Student: The target is a COX assembly mitochondrial protein from Pancrustacea, with this sequence: MAHSYGNEQQAPVVPLGSNKGGPHGLGDPDDRRLRKVEIEVLIPKIMRERAKTEKCVAEVKAFEDCCKDAGLFMVAKCQAPNDALKACSLRWYQNEQFKQECTEIYLEERKLFRETGLPKKFRK

The starting binder is a nanobody: QLQLVESGGGLVQAGGSMRLSCAASGSISGVLMGWHRQAPGKQRELVAAIRNDQTDYDDSVKGRFTISRDNTKNTVYLQMNSLKVEDTAVYYCARIVRGGFLIFYWGQGTQVTVSS

Predicted complex (target, then binder):
Amino acid sequence: MAHSYGNEQQAPVVPLGSNKGGPHGLGDPDDRRLRKVEIEVLIPKIMRERAKTEKCVAEVKAFEDCCKDAGLFMVAKCQAPNDALKACSLRWYQNEQFKQECTEIYLEERKLFRETGLPKKFRK
Amino acid sequence: QLQLVESGGGLVQAGGSMRLSCAASGSISGVLMGWHRQAPGKQRELVAAIRNDQTDYDDSVKGRFTISRDNTKNTVYLQMNSLKVEDTAVYYCARIVRGGFLIFYWGQGTQVTVSS
């Protein structure tokens, strides 16, 4: 079983701009094509965050509660909730419908970025 | 990719001592490191963990085993004293990373055999 990549950042995903076209020179807002970095990095970041906050909520809570109480001993004491969270995360990462949902979320945010010239962080 | 290479295992009589080393290919400063062991037919289990100056031990080895580190050599040690036949296992060094969950990066393992 492949290991998940390590340290996730909590910052929101910033959509990819293009140097060609569009009202702000950030790319055509209506283009729905995806580049490799969007497919392999940016959309997976959205998937991991949404899995954590929407799909694997109980597993996240169980693991975090265990770790809060265990300190360094979390390595030993929290193996079961850790395994449950890993399994849940992998299941959603492999789910094609979920991937398509996250892709649509990404594309809508990219459309808004290219239309307004502002990443979500600055639009409120 | 951080690589971990264990050494120092072998055959030792009960009551004896042995020191295991885990050489890392990169910095271990601030990194959660662990020694685990796996006896035949059993699950791999944590023996000792270290991050900076904090250490913790499984109850079965407290008072007998000491985990330590040398950041200048990027090496973690496990000093094992008063060894028992029950300590016989393959010992694995691990780097443990916490993102959303714990991810373990393992060394190849070193065999420790304690004879009666």

Where does it sit?

Tutor: On a mostly helical site that includes target Phe63, Leu72 to Ala76, Asn82, Leu85 and Lys86. Numbering is sequential along each chain, without an antibody scheme. All structures and effects here are computed predictions, not measurements.

Student: Call the best design so far the template. How would p.Leu32Glu + p.Val97Leu + p.Phe101Trp + p.Leu102Gly change its interaction with the target?

Tutor: It is predicted to weaken it greatly, leaving no reliable pose. Glycine removes the CDR3 side chain lying against target Phe63 and Met74, and glutamate brings charge beside target Val75. Either could contribute.

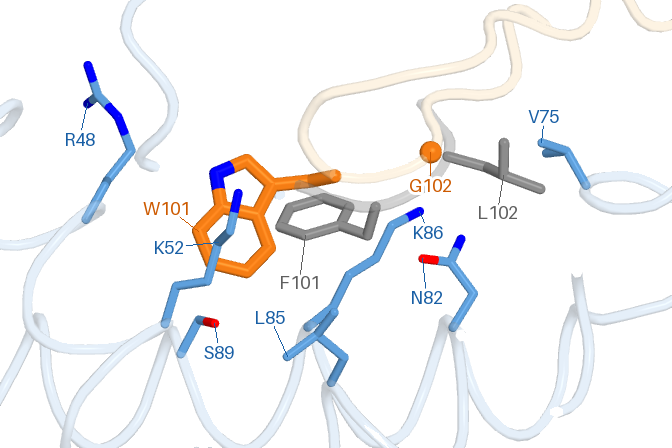
Edits p.Phe101Trp + p.Leu102Gly near target Asn82 and Leu85, with old side chains gray, new ones orange and target residues blue. Throughout, dashed lines are the polar contacts of just the one model drawn; the text follows the consensus of the predictions, so the two can differ.

Student: With p.Phe101Asp alone, would binding suffer?

Tutor: Yes, predicted binding suffers severely, and placement becomes uncertain. Binder Phe101 rests on target Leu85 and Lys86, a surface that a short, charged aspartate probably cannot cover.

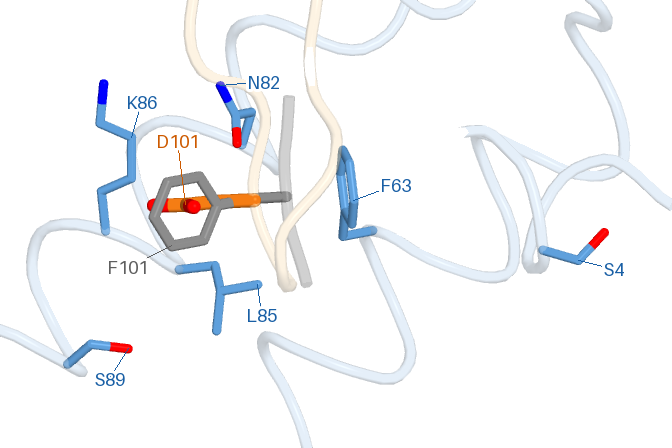
Edit p.Phe101Asp near target Leu85 and Lys86.

Student: Is the p.Gln54Arg variant a stronger binder?

Tutor: No, it is predicted to be about equivalent. Either side chain at this CDR2 position leans on target Leu72.

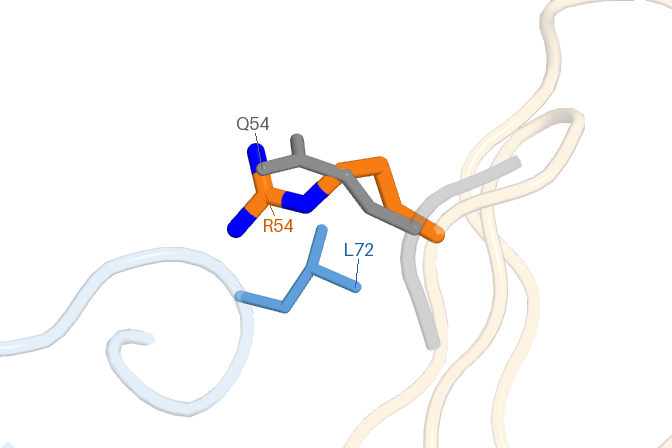
Edit p.Gln54Arg beside target Leu72.

Student: How does p.Gln54Tyr + p.Gly99Phe + p.Phe101Lys + p.Leu102Ile compare in affinity?

Tutor: It is expected to fall far short, with no dependable pose. Losing the binder's Phe101 ring again is a plausible cause.

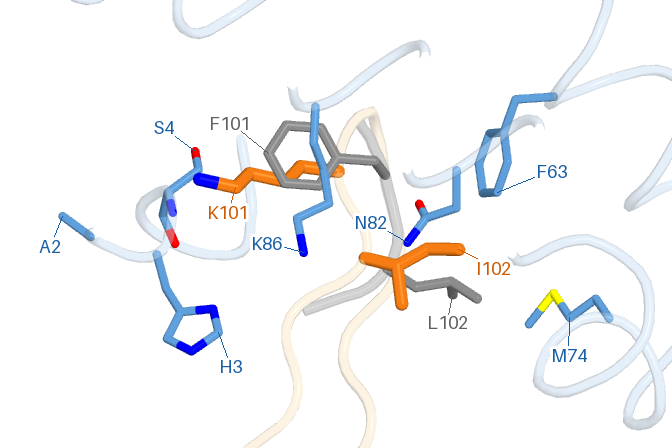
Edits p.Phe101Lys + p.Leu102Ile, overlaid on the template's pose, near target Phe63, Met74 and Lys86.

Student: Does p.Gln54Arg + p.Asp56Glu + p.Gly99Asp + p.Ile103Thr bind less or more avidly?

Tutor: More avidly in the prediction, so it becomes the template. Binder Arg54 still meets target Leu72, and binder Glu56 still meets target Leu72 and Phe73, while the other two make no lasting contact. These contacts don't explain the gain.

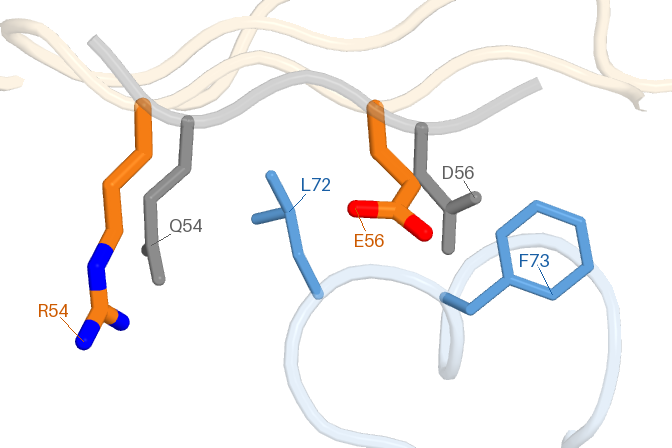
Edits p.Gln54Arg + p.Asp56Glu beside target Leu72 and Phe73.

Student: How would p.Phe101Leu change the interaction?

Tutor: It would weaken the modelled interaction. Leucine still reaches target Leu85 and Lys86, so hydrophobicity alone seems insufficient. A broad, flat ring may cover them better.

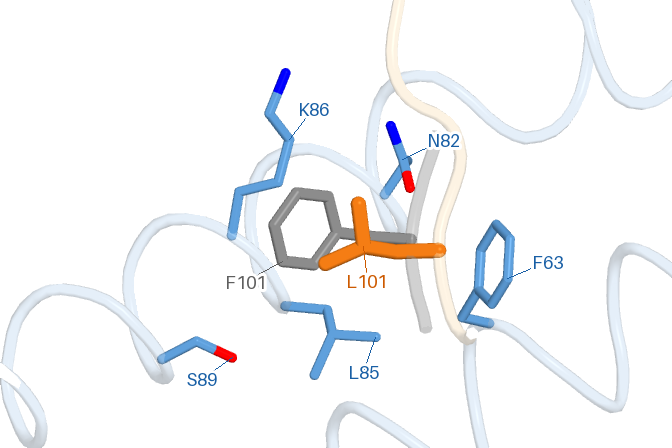
Edit p.Phe101Leu near target Leu85, Lys86 and Ser89.

Student: If p.Leu102Phe were made, would binding suffer?

Tutor: No, predicted binding improves, and the edit is kept. The ring retains target Phe63, Met74 and the backbone hydrogen bond to Asn82, and adds Cys67 and Val75, apparently filling this hydrophobic patch more fully. Binder Glu56 also gains a hydrogen bond to the target's Leu72 backbone, while binder Leu32 and Leu46 leave target Val75.

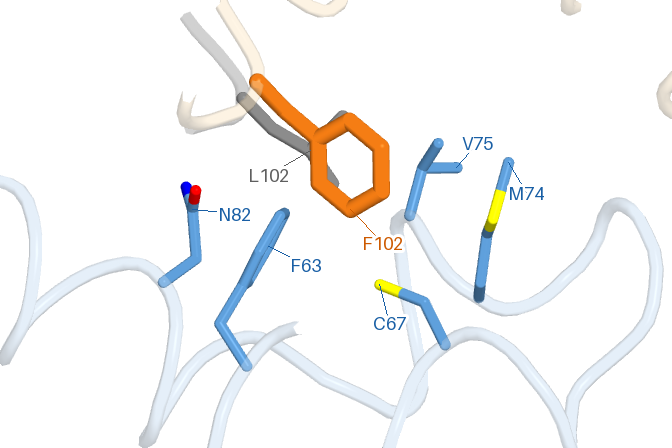
Edit p.Leu102Phe among target Phe63, Cys67, Met74 and Val75.

Student: Is p.Leu32Gln + p.Phe101Tyr + p.Phe102Tyr + p.Phe104Leu stronger than that template?

Tutor: Yes, it is predicted to be stronger and becomes the template. Binder Gln32 and Tyr102 hydrogen-bond to the target backbone at Leu72 and Val75, respectively. Binder Tyr101 adds target Ser89, Leu104 keeps target Val75, and Asp99 gains a salt bridge to target Arg48. Adding polar bonds while keeping the rings may help, though no edit is isolated.

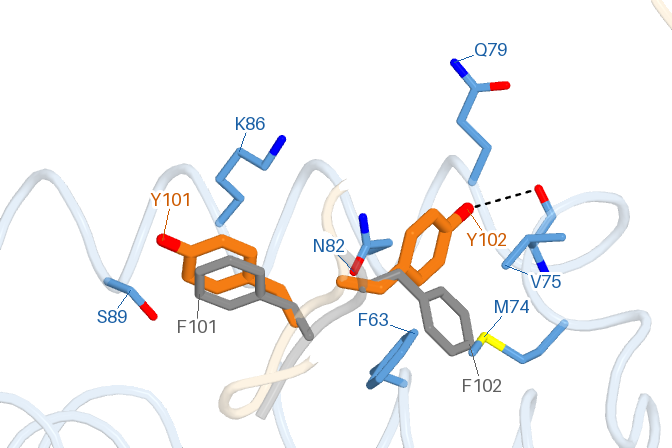
Edits p.Phe101Tyr + p.Phe102Tyr near target Val75, Asn82 and Ser89.

Student: How does the affinity of p.Ile96Leu + p.Arg98Phe + p.Asp99Asn + p.Tyr102His compare?

Tutor: Its computed affinity falls short. The neutral asparagine loses salt bridges to target Arg48 and Lys52, the histidine loses target Val75, and the phenylalanine loses target Phe63. Any of these could matter.

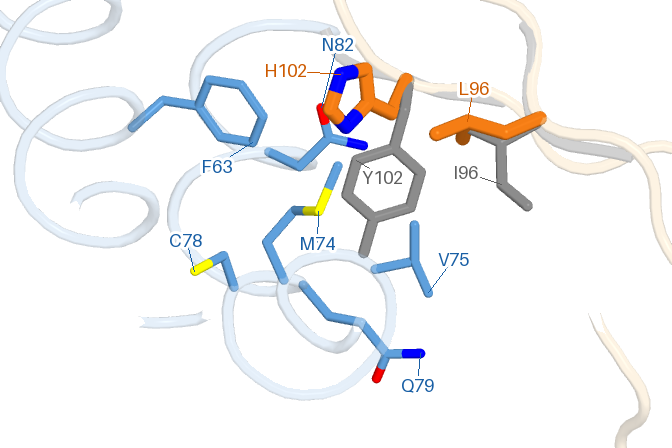
Edits p.Ile96Leu + p.Tyr102His near target Met74 and Val75.

Student: Does p.Ala49Arg + p.Tyr57Arg + p.Asp58Glu + p.Arg98Ala bind less or more avidly?

Tutor: Far less avidly, by prediction, with no trustworthy pose. Replacing the binder's small Ala49 with arginine may crowd target Leu72, while trimming binder Arg98 removes a side chain that touches target Phe63.

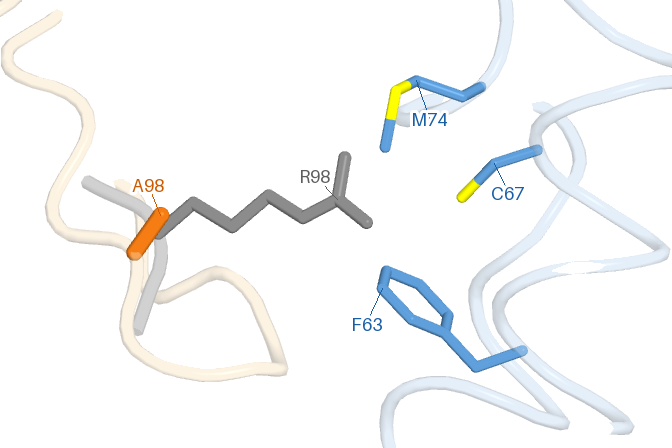
Edit p.Arg98Ala near target Phe63, Cys67 and Met74.

Student: What would p.Arg54Asp + p.Asp99Leu + p.Tyr101Lys + p.Tyr102Phe do to the interaction?

Tutor: It is expected to weaken it sharply. Both salt bridges vanish, the lysine misses target Leu85 and Ser89, and the new aspartate only grazes target Leu72. The phenylalanine still packs broadly but lacks the hydroxyl to bond with target Val75.

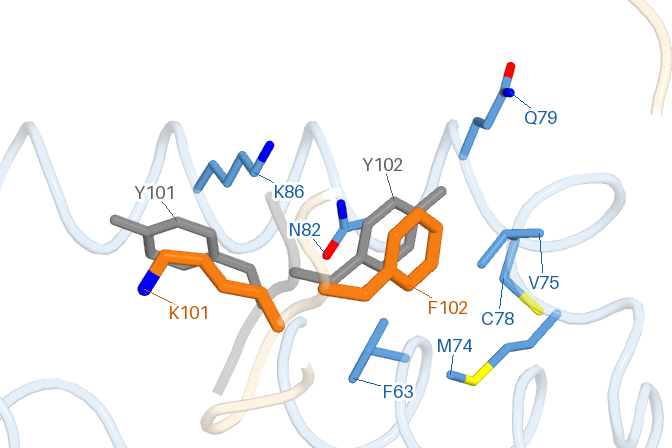
Edits p.Tyr101Lys + p.Tyr102Phe near target Val75 and Lys86.

Student: Would binding suffer with p.Glu56Asp + p.Asp99Gly + p.Tyr102Leu + p.Thr103Ile?

Tutor: Yes, modelled binding suffers greatly. Restoring these starting residues removes the salt bridges and the hydrogen bonds from binder positions 56 and 102 to target Leu72 and Val75. Aspartate may be too short to reach where glutamate does.

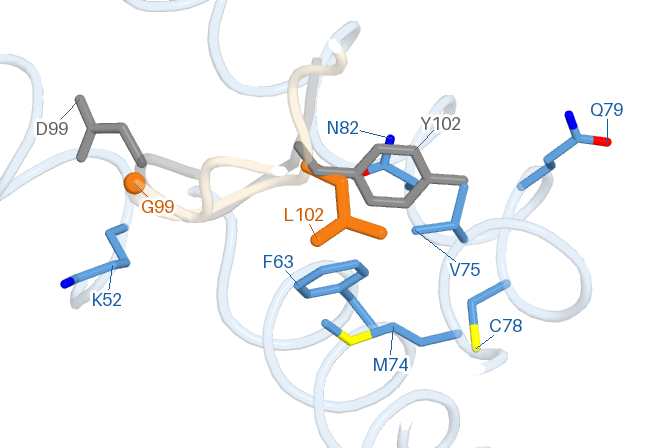
Edits p.Asp99Gly + p.Tyr102Leu near target Lys52 and Val75.

Student: Is p.Gln32Trp + p.Glu56Tyr + p.Arg98Val + p.Tyr101Gln a stronger binder?

Tutor: No, it is predicted to be much weaker and cannot be placed reliably. Bulky rings replace both side chains that hydrogen-bond to target Leu72, and the ring on target Leu85 goes, perhaps loosening both areas.

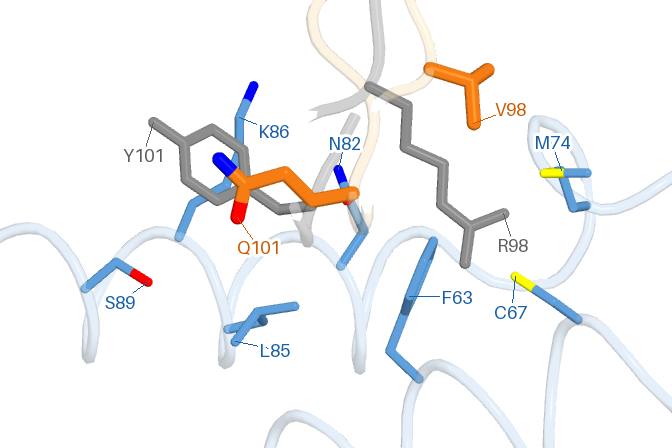
Edits p.Arg98Val + p.Tyr101Gln near target Phe63 and Leu85.

Student: How does p.Glu56Asp + p.Arg98Phe + p.Tyr102Leu + p.Thr103Phe compare with the template?

Tutor: It falls far short in predicted affinity. The aspartate loses the hydrogen bond to target Leu72, the leucine loses target Val75, and binder Asp99, though unedited, loses its bridge to target Arg48.

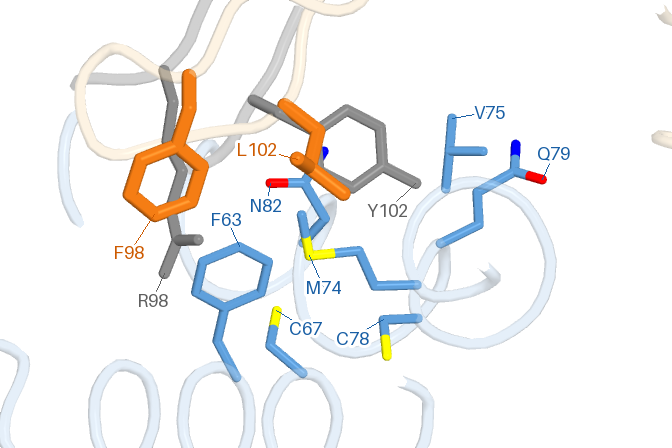
Edits p.Arg98Phe + p.Tyr102Leu near target Phe63 and Val75.

Student: Does p.Ser29Ile bind less or more avidly?

Tutor: About equally, as modelled, so the template stays. Neither side chain at this CDR1 position holds a contact with the target.

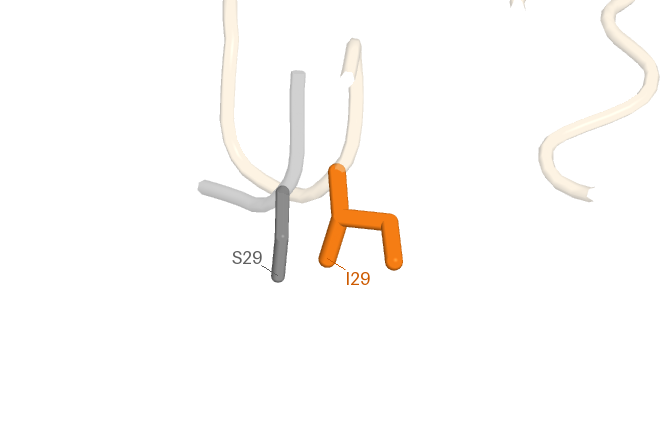
Edit p.Ser29Ile, with no target residue near enough to draw.

Student: How would p.Thr55Ser + p.Tyr57Arg + p.Arg98Tyr + p.Tyr102Leu alter the interaction?

Tutor: It would weaken the predicted interaction. Binder Tyr98 picks up target Tyr5 and Gly6, but that may not offset the leucine's lost packing and hydrogen bond at target Val75. The other two positions remain peripheral.

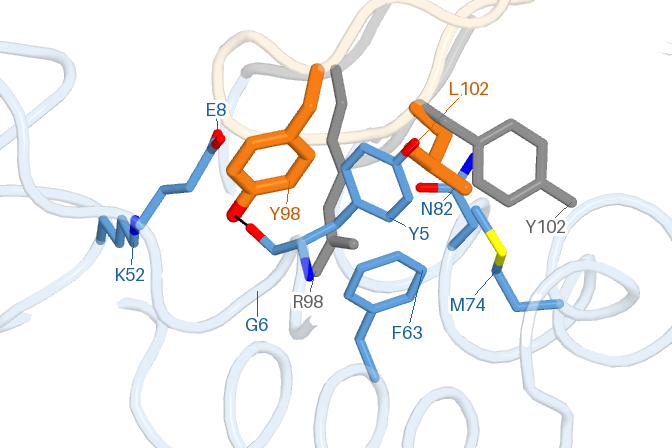
Edits p.Arg98Tyr + p.Tyr102Leu near target Tyr5, Gly6 and Phe63.

Student: With p.Ser29Ile + p.Gln32Leu + p.Asp53Glu + p.Arg98Phe, would binding suffer?

Tutor: No, it is expected to hold about steady, and the template is unchanged. Binder Leu32 touches target Leu72 without the hydrogen bond, and binder position 98 trades target Phe63 for Met74. Binder Tyr102 gains a bond to the target's Gln79 backbone, possibly compensating.

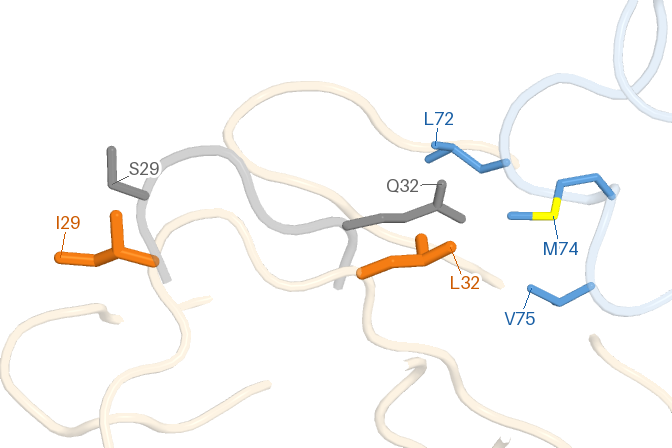
Edits p.Ser29Ile + p.Gln32Leu, with target Leu72, Met74 and Val75.

Student: Is p.Arg51Ile + p.Glu56Tyr + p.Tyr101Gln + p.Tyr102Leu stronger than the template?

Tutor: No, far weaker by prediction. Binder positions 32, 51 and 56 largely release target Leu72, the new glutamine misses target Leu85 and Ser89, and the hydrogen bond to target Val75 disappears.

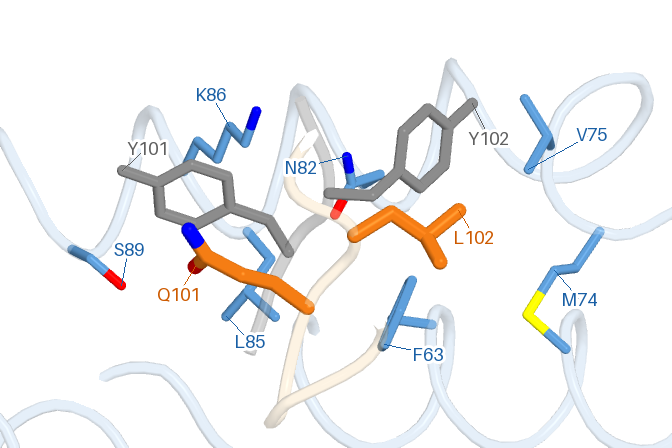
Edits p.Tyr101Gln + p.Tyr102Leu near target Val75, Leu85 and Ser89.

Student: How does p.Ala49Leu + p.Asp58Met + p.Tyr101Arg + p.Tyr102Leu compare in affinity?

Tutor: It is predicted to fall far short, with no settled pose. Both tyrosine rings go, and arginine may be repelled by target Lys86, though the edits beside target Leu72 and Phe73 could also contribute.

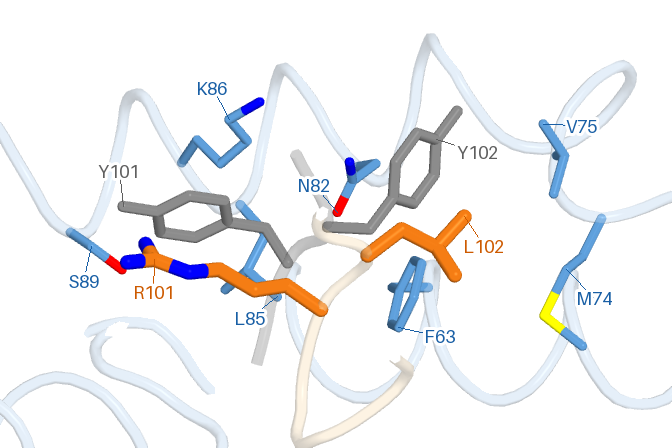
Edits p.Tyr101Arg + p.Tyr102Leu near target Met74, Leu85 and Lys86.

Student: Which design is best overall?

Tutor: The template carrying p.Leu32Gln + p.Gln54Arg + p.Asp56Glu + p.Gly99Asp + p.Phe101Tyr + p.Leu102Tyr + p.Ile103Thr + p.Phe104Leu. It is predicted to bind far better than the start, with moderate confidence in its interface. Its sequence is: QLQLVESGGGLVQAGGSMRLSCAASGSISGVQMGWHRQAPGKQRELVAAIRNDRTEYDDSVKGRFTISRDNTKNTVYLQMNSLKVEDTAVYYCARIVRDGYYTLYWGQGTQVTVSS

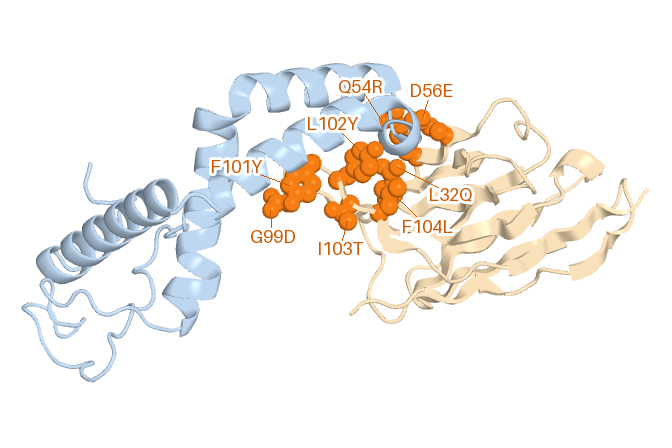
The final complex, with the target pale blue, the binder pale orange and side chains changed from the start as orange spheres.

Student: So what does this target want from a binder?

Tutor: The predictions favor phenylalanine or tyrosine at binder positions 101 and 102, the first over target Leu85 and Lys86, the second against target Phe63, Met74 and Val75, with its backbone bonded to Asn82. Single edits support phenylalanine over leucine at both.

The remaining evidence comes from combined edits, so it is less certain. It favors tyrosine at both positions, binder Glu56 reaching the target's Leu72 backbone, and binder Asp99 facing target Arg48 and Lys52. The predictions argue against giving up those polar contacts, possibly against enlarging binder Ala49, and most clearly against replacing either ring with a smaller or charged side chain.